Nanobody variants against a molybdopterin synthase sulfur carrier subunit

A proline in a short helical stretch marks this site on the molybdopterin synthase sulfur carrier subunit from Planctomycetia. Nearby lie a second helix and a loop, each mixing hydrophobic and acidic residues. All structures and binding outcomes described here are computational estimates, and none has been measured.

Target sequence: MTDSQSTIEVAMFAAAKALAGSDSLTIELSAGATAGEVLVQLGERCPELQGLLPACRLAVDLQYVAADHLISPGAQLALIPPVSGG

Starting nanobody: DVQLVESGGGLVQPGGSLRLSCVASGFKFRYLIMGWVRQAPGKGLEWVSDISWFGNTHYADSVKGRFAISRDNAKNTLYLQMNRLKPEDTAVYYCARHSGRGPGGTLDDIDIAGQGTQVTVSS

Backbone model:
């Protein structure tokens, strides 16, 4: 069997950090995974985040990305929950 | 190619019901937040509803309690059950895919919409 999964760390901020109980979460991703898959995997890894996740943005290498954005190995990922007061 | 194809619109009397469907192709449907927006004659777009990967649903106040959004990931299909329809629900209804760049519940998060299906509520 060929193992094509890798692990990646996602930094947690604000409400996401509080709900996760950690500065970061590690998730497993298949080759060709997208930003949308990262968000789903975070909710599966940490069910406490599931209510918050649809309101969050994913930053990849310091840029907000669309859900179909491909995730490179070694990318810097951060989960950014909504901010109030704009 | 990403496609969203809506169906199920029509002419209905006030108090009636319609069920809209949207068949998606060209992307991994289960990894996207999906929703409905509408445009009434002579008006701008209005966000109606969305549904998350985990089944969380949200609705505009104007439709809450009357509309029910759902999804079938195995069929790549999004649904909107519309009950107790009112004349003010008359609009073209668009199936919409969230960009994923921001939170749901706004029009700014839509990256692709279908061609729409007309709903007309008139006596």
């Amino acid at each position: 069997m060929t193992d094509s999964q890798s692990t990646i760390e996602v930094a947690m901020f604000a409400a996401a950090k509080a709900l996760a109980g950690s500065d970061s979460l590690t998730i497993e991703l298949s080759a060709g995974a997208t930003a949308g898959e990262v968000l789903v995997q975070l909710g599966e890894r940490c069910p406490e985040l599931q209510g918050l996740l649809p309101a969050c943005r994913l930053a990849v290498d310091l840029q907000y990305v669309a859900a179909d954005h491909l995730i490179s190995p070694g990318a810097q990922l951060a989960l950014i929950p909504p901010v109030s007061g704009g | 190619d990403v496609q969203l194809v809506e169906s199920g619109g029509g002419l209905v009397q006030p108090g009636g019901s319609l069920r809209l469907s949207c068949v998606a192709s060209g992307f991994k449907f289960r990894y996207l937040i999906m929703g409905w927006v509408r445009q009434a004659p002579g008006k701008g777009l209005e966000w109606v509803s969305d549904i998350s990967w985990f089944g969380n649903t949200h609705y505009a106040d104007s439709v809450k309690g009357r509309f029910a959004i759902s999804r079938d990931n195995a069929k790549n299909t999004l649904y909107l059950q519309m009950n107790r329809l009112k004349p003010e629900d008359t609009a073209v209804y668009y199936c919409a895919r969230h960009s994923g760049r921001g939170p749901g519940g706004t029009l700014d998060d839509i990256d692709i919409a279908g061609q729409g299906t007309q709903v007309t509520v008139s006596s």

Numbering is sequential along each chain and follows no antibody scheme. The proline is target P54, which binder I33, S52 and W53 surround at the start. Binder Y31 and F54 lie against the helix carrying target V40, while binder R97, S99 and R101 meet the target loop from Y64 to D68.

Trial 1 combines Y31->K in CDR1 with S99->R in CDR3 and is predicted to be strongly deleterious. Binder Y31 originally rests against target G36, E37 and V40, and S99 makes a backbone hydrogen bond with target A67. The variant cannot be placed reliably. Losing the aromatic ring is a plausible cause, but the two edits are not separated.

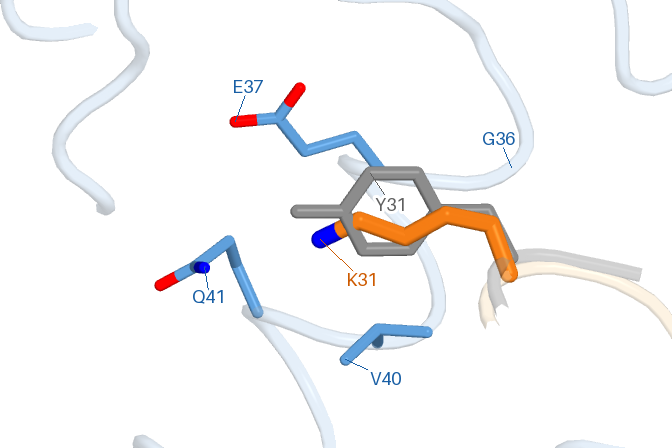
Y31->K near target G36, E37, V40 and Q41, overlaid on the earlier pose, with the old side chain gray, the new one orange and target residues blue. In every panel, a dashed line is a polar contact in that particular model; some don't hold up in repeat predictions, and the text doesn't count them.

In trial 2, R101->L is expected to reduce affinity. The binder's arginine lies along target V65 and A66 and hydrogen bonds to the backbone of Y64, while its own backbone bonds to target R57. No dependable pose emerges with leucine, perhaps because its side chain cannot make the bond to Y64.

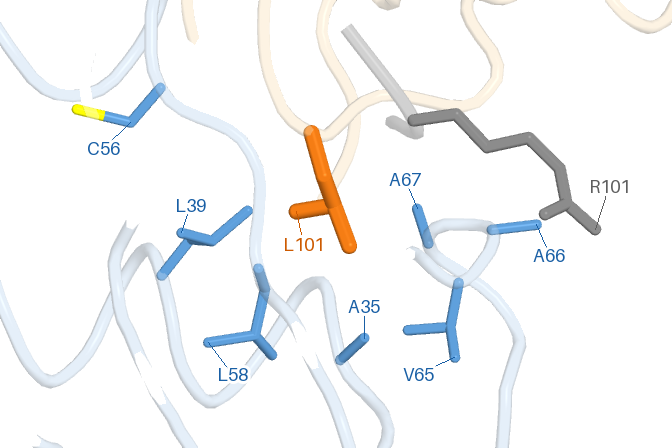
R101->L overlaid on the earlier pose, near target L39, V65, A66 and A67.

Trial 3 makes H58->Y in CDR2, an edit predicted to be beneficial. Histidine has no consistent target contact, whereas tyrosine reaches target P54. The larger ring probably covers more of the proline, a residue that stacks well against aromatics. Although binder R101 loses its contact with target A66, this variant becomes the running best and Y58 is carried forward.

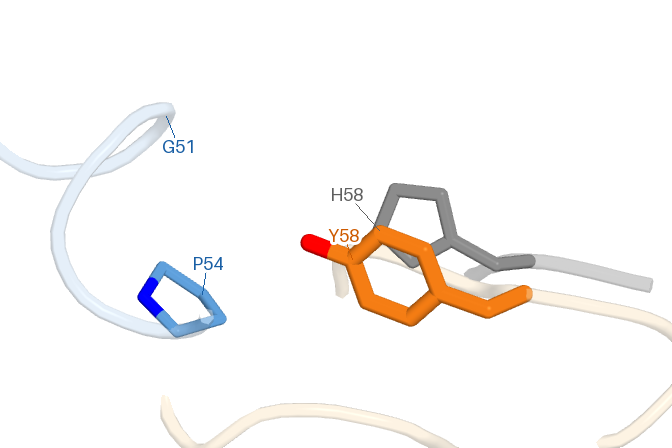
H58->Y beside target G51 and P54.

F54->L, in trial 4, is expected to reduce affinity sharply. This CDR2 phenylalanine sits among target V40, G43, Q50 and L53, spanning both helical stretches. The leucine variant has no well-defined binding mode, which suggests that hydrophobicity without the ring's reach and flat shape is insufficient.

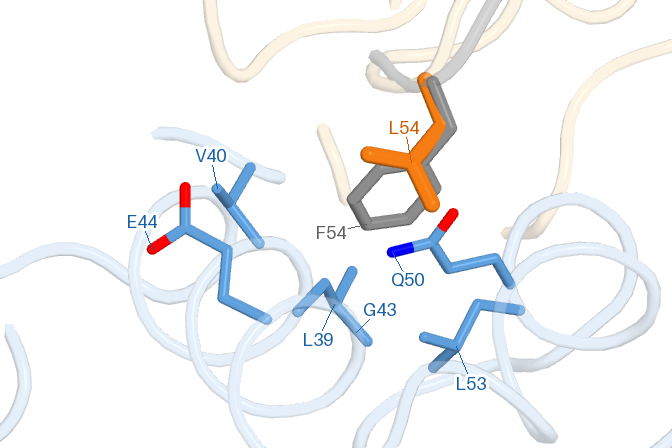
F54->L overlaid on the earlier pose, among target V40, G43, Q50 and L53.

Trial 5 tests Y31->R alone, and the predicted effect is strongly deleterious. Arginine could in principle pair with target E37, but the model finds no convincing arrangement. As with lysine earlier, a flexible charged chain seems a poor substitute for a ring lying over target G36 and V40.

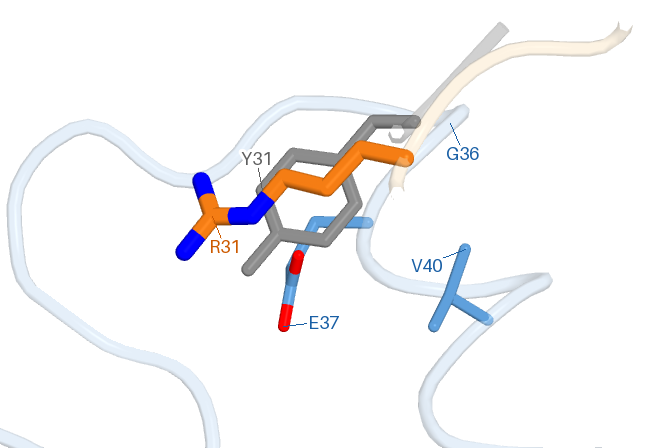
Y31->R with target G36, E37 and V40.

Together, F54->T and S99->V in trial 6 are expected to reduce affinity greatly. In the running best, binder F54 lies between the helices, and S99 touches target A66 as well as bonding to A67. The variant's placement is uncertain. Given the leucine result, the still smaller threonine is the likelier cause, though valine is not tested alone.

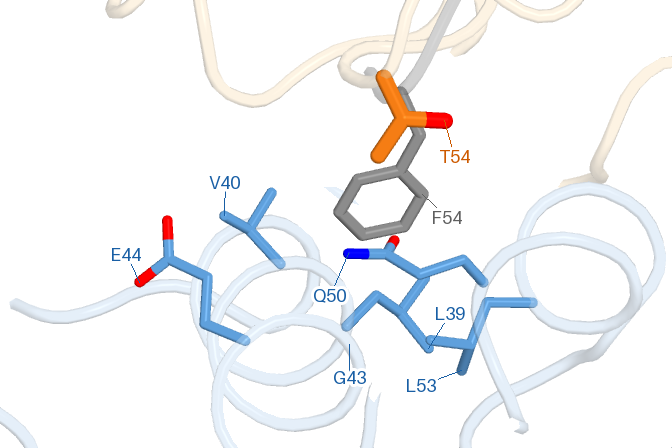
F54->T among target V40, G43, Q50 and L53.

Trial 7 pairs I33->D with G102->P, a combination predicted to be strongly deleterious. Binder I33, in CDR1, touches target P54, and binder G102 forms a backbone hydrogen bond with that same proline. The variant yields no trustworthy pose. Either edit could be responsible, since aspartate brings charge to a nonpolar contact and proline lacks the amide hydrogen that glycine can donate.

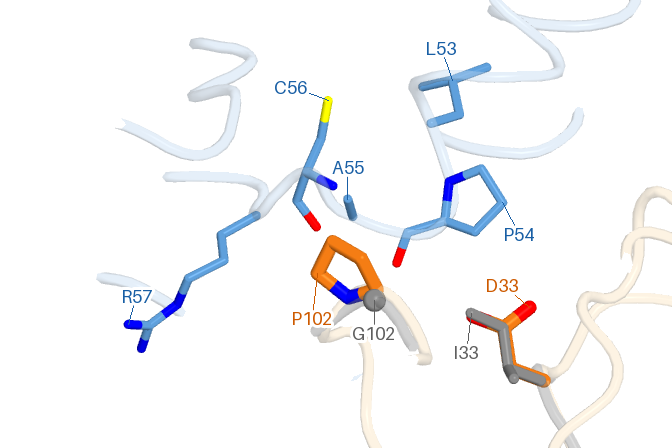
G102->P and I33->D overlaid on the earlier pose, near target L53 through R57.

For S99->I in trial 8, the prediction is neutral. Isoleucine keeps the backbone hydrogen bond with target A67 and gives up the contact with A66. The position appears to work mainly through its main chain, which would explain why a bulkier residue is tolerated. The running best keeps serine.

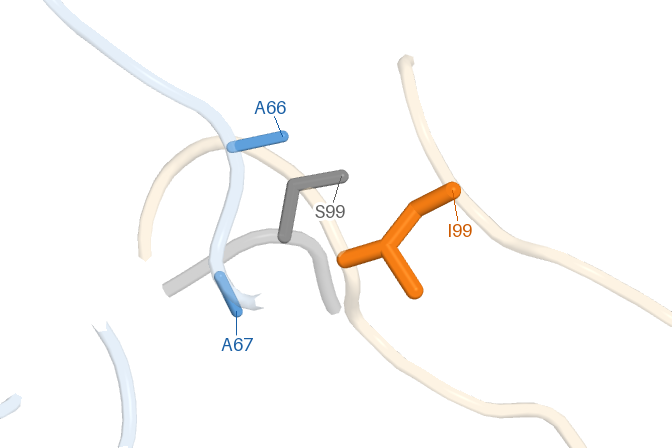
S99->I beside target A66 and A67.

Trial 9 introduces W53->V and G100->K and is expected to reduce affinity substantially. Binder W53, in CDR2, covers target L39, V40, L53 and P54, while G100 in CDR3 only grazes target A67. The variant cannot be positioned with confidence. Valine is probably too small for this hydrophobic patch, although replacing the flexible glycine may also contribute.

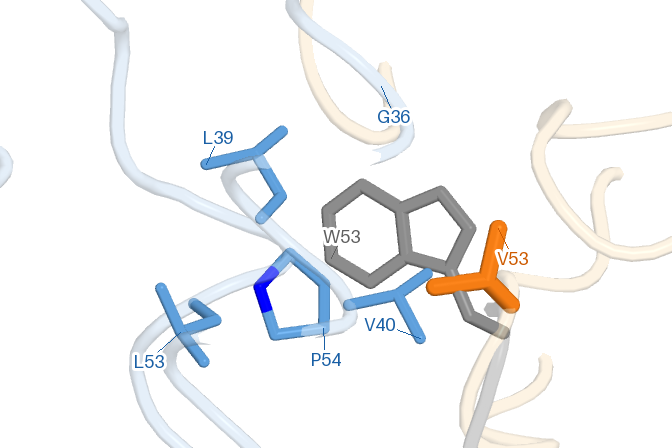
W53->V facing target L39, V40, L53 and P54.

In trial 10, S52->W is predicted to be highly deleterious. The small CDR2 serine sits directly against target P54, which binder I33, W53 and Y58 also touch. With tryptophan the binding geometry is unresolved, plausibly because there is no room for so large a ring.

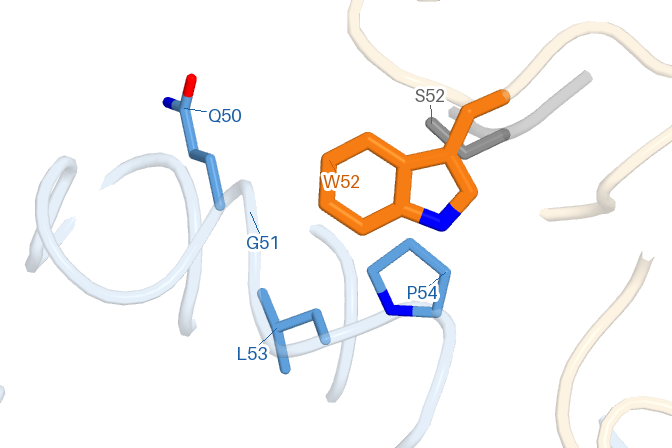
S52->W near target Q50, G51, L53 and P54.

Trial 11, with S52->D and S99->T, is predicted to be neutral. Aspartate still touches target P54, consistent with size mattering more than polarity at binder position 52. Threonine keeps the backbone bond to target A67 and loses the A66 contact, as isoleucine does. A salt bridge also appears between binder K28 and target E37, but neither edit is carried forward.

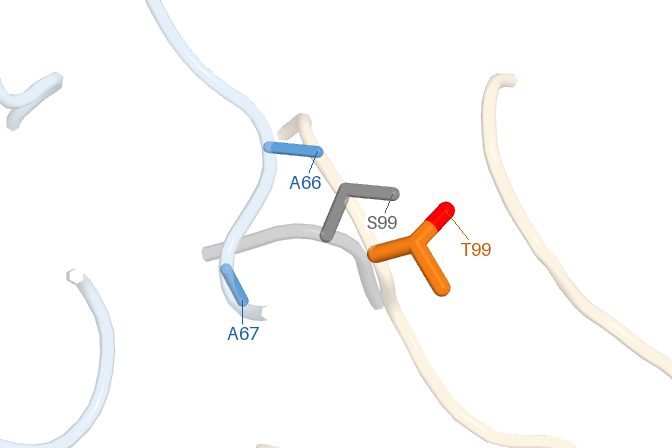
S99->T beside target A66 and A67.

L32->F, the CDR1 edit of trial 12, is expected to enhance affinity. Both side chains lie against target A67, and binder R101 regains its contact with target A66. The ring may fit the target loop more snugly, though the contacts change too little to establish the reason. F32 joins Y58 in the running best.

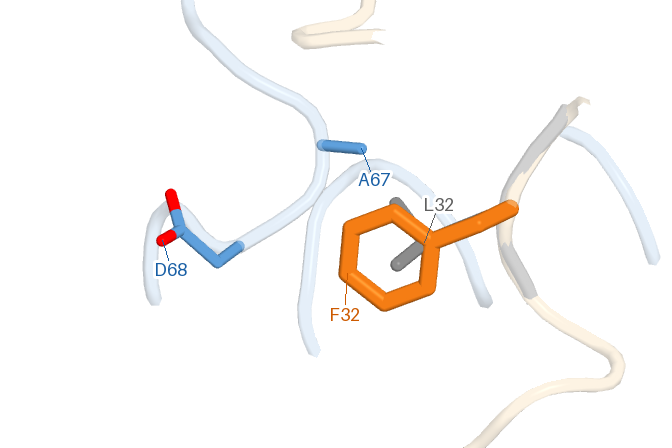
L32->F next to target A67 and D68.

Trial 13 applies R101->L to this new background, where it is predicted to be strongly deleterious. Leucine trades the arginine's contact with target A66 for target A35, L39 and A67, while binder I33 comes away from target P54. The new hydrophobic contacts apparently do not compensate, and the predictions prefer arginine in both backgrounds.

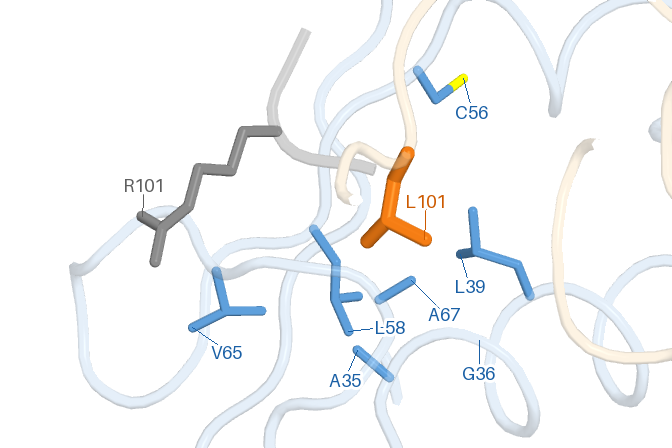
R101->L with the old binder overlaid on the new pose, near target A35, L39, V65 and A67.

In trial 14, F32->R and F54->W together are expected to reduce affinity markedly. Binder R32 still touches target A67 and adds a salt bridge to D68, which binder R97 also gains. Binder W54 keeps the phenylalanine's neighbours and hydrogen bonds to target E44, while binder Y31 loses target G36. These mostly added contacts do not explain the result. Crowding by tryptophan and the cost of burying charge are both possible.

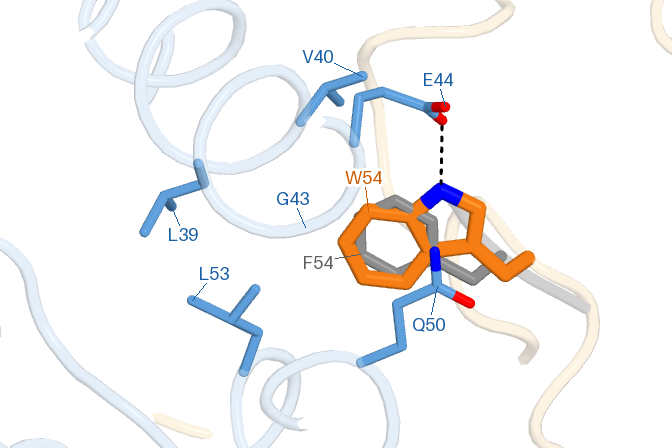
F54->W among target V40, G43, E44, Q50 and L53.

Trial 15 makes G100->I, which is predicted to be deleterious. Glycine only brushes target V65 and A67, whereas isoleucine settles against A66, and binder R101 loses that contact. The branched side chain may displace its neighbour or restrict a backbone shape that glycine allows.

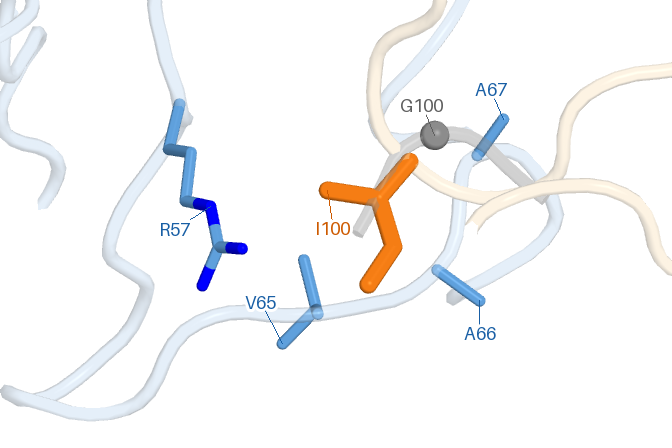
G100->I near target R57, V65, A66 and A67.

Trial 16 combines W53->Y with G104->P and is expected to enhance affinity. Tyrosine stays against target L39, V40 and P54 and replaces packing against target L53 with a hydrogen bond to its backbone. Binder P104 lightly touches target P54 and A55, where glycine has no stable contact, and may stiffen its own loop. Elsewhere, binder K28 and R97 gain salt bridges to target E37 and D68 respectively, and binder R101 bonds to the backbone of target Y64. Neither edit can be credited alone, and both are kept.

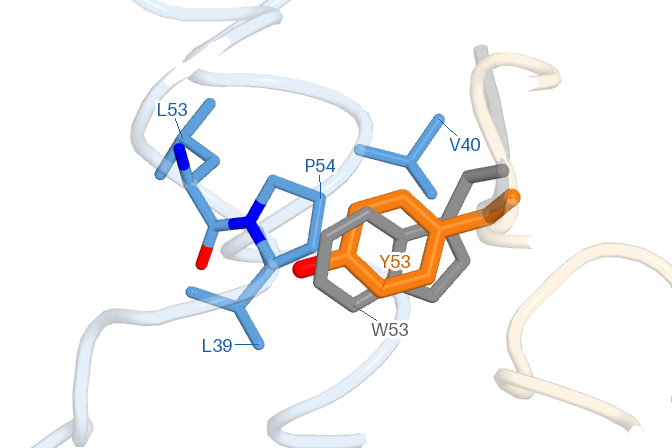
W53->Y facing target L39, V40, L53 and P54.

The best design overall carries L32->F, W53->Y, H58->Y and G104->P. It is predicted to be far better than the start, and its interface is modelled with confidence.

Final sequence: DVQLVESGGGLVQPGGSLRLSCVASGFKFRYFIMGWVRQAPGKGLEWVSDISYFGNTYYADSVKGRFAISRDNAKNTLYLQMNRLKPEDTAVYYCARHSGRGPPGTLDDIDIAGQGTQVTVSS

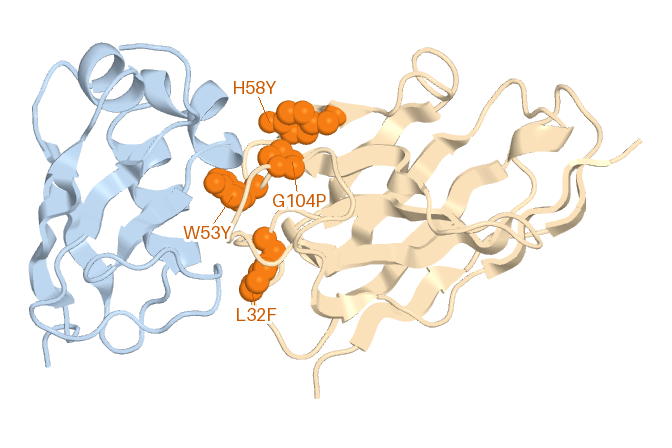
The whole final complex, with the target pale blue, the binder pale orange and side chains that differ from the start shown as orange spheres.

The predictions favor a binder that lays aromatic rings across the target's helices. That means tyrosine at binder position 31 over target G36, E37 and V40, phenylalanine at 54 between target V40 and L53, and tyrosine or tryptophan at 53 between target L39 and P54. Around that proline, they favor keeping binder I33 and a small residue at 52. Tyrosine is preferred to histidine at 58, although its proline contact is not evident in the final model.

Along the target loop, the predictions favor binder F32 against target A67 and D68, glycine at 100 and arginine at 101. Binder position 99 bonds through its backbone and accepts serine, threonine or isoleucine. Binder K28 and R97 complement target E37 and D68, but extra salt bridges do not by themselves signal higher predicted affinity. The binder changes to avoid are positive charge at 31, a bulky ring at 52, smaller nonaromatic residues at 54, isoleucine at 100 and leucine at 101. Binder R32, D33, V53, W54 and P102 also warrant caution, though each appears only alongside another edit.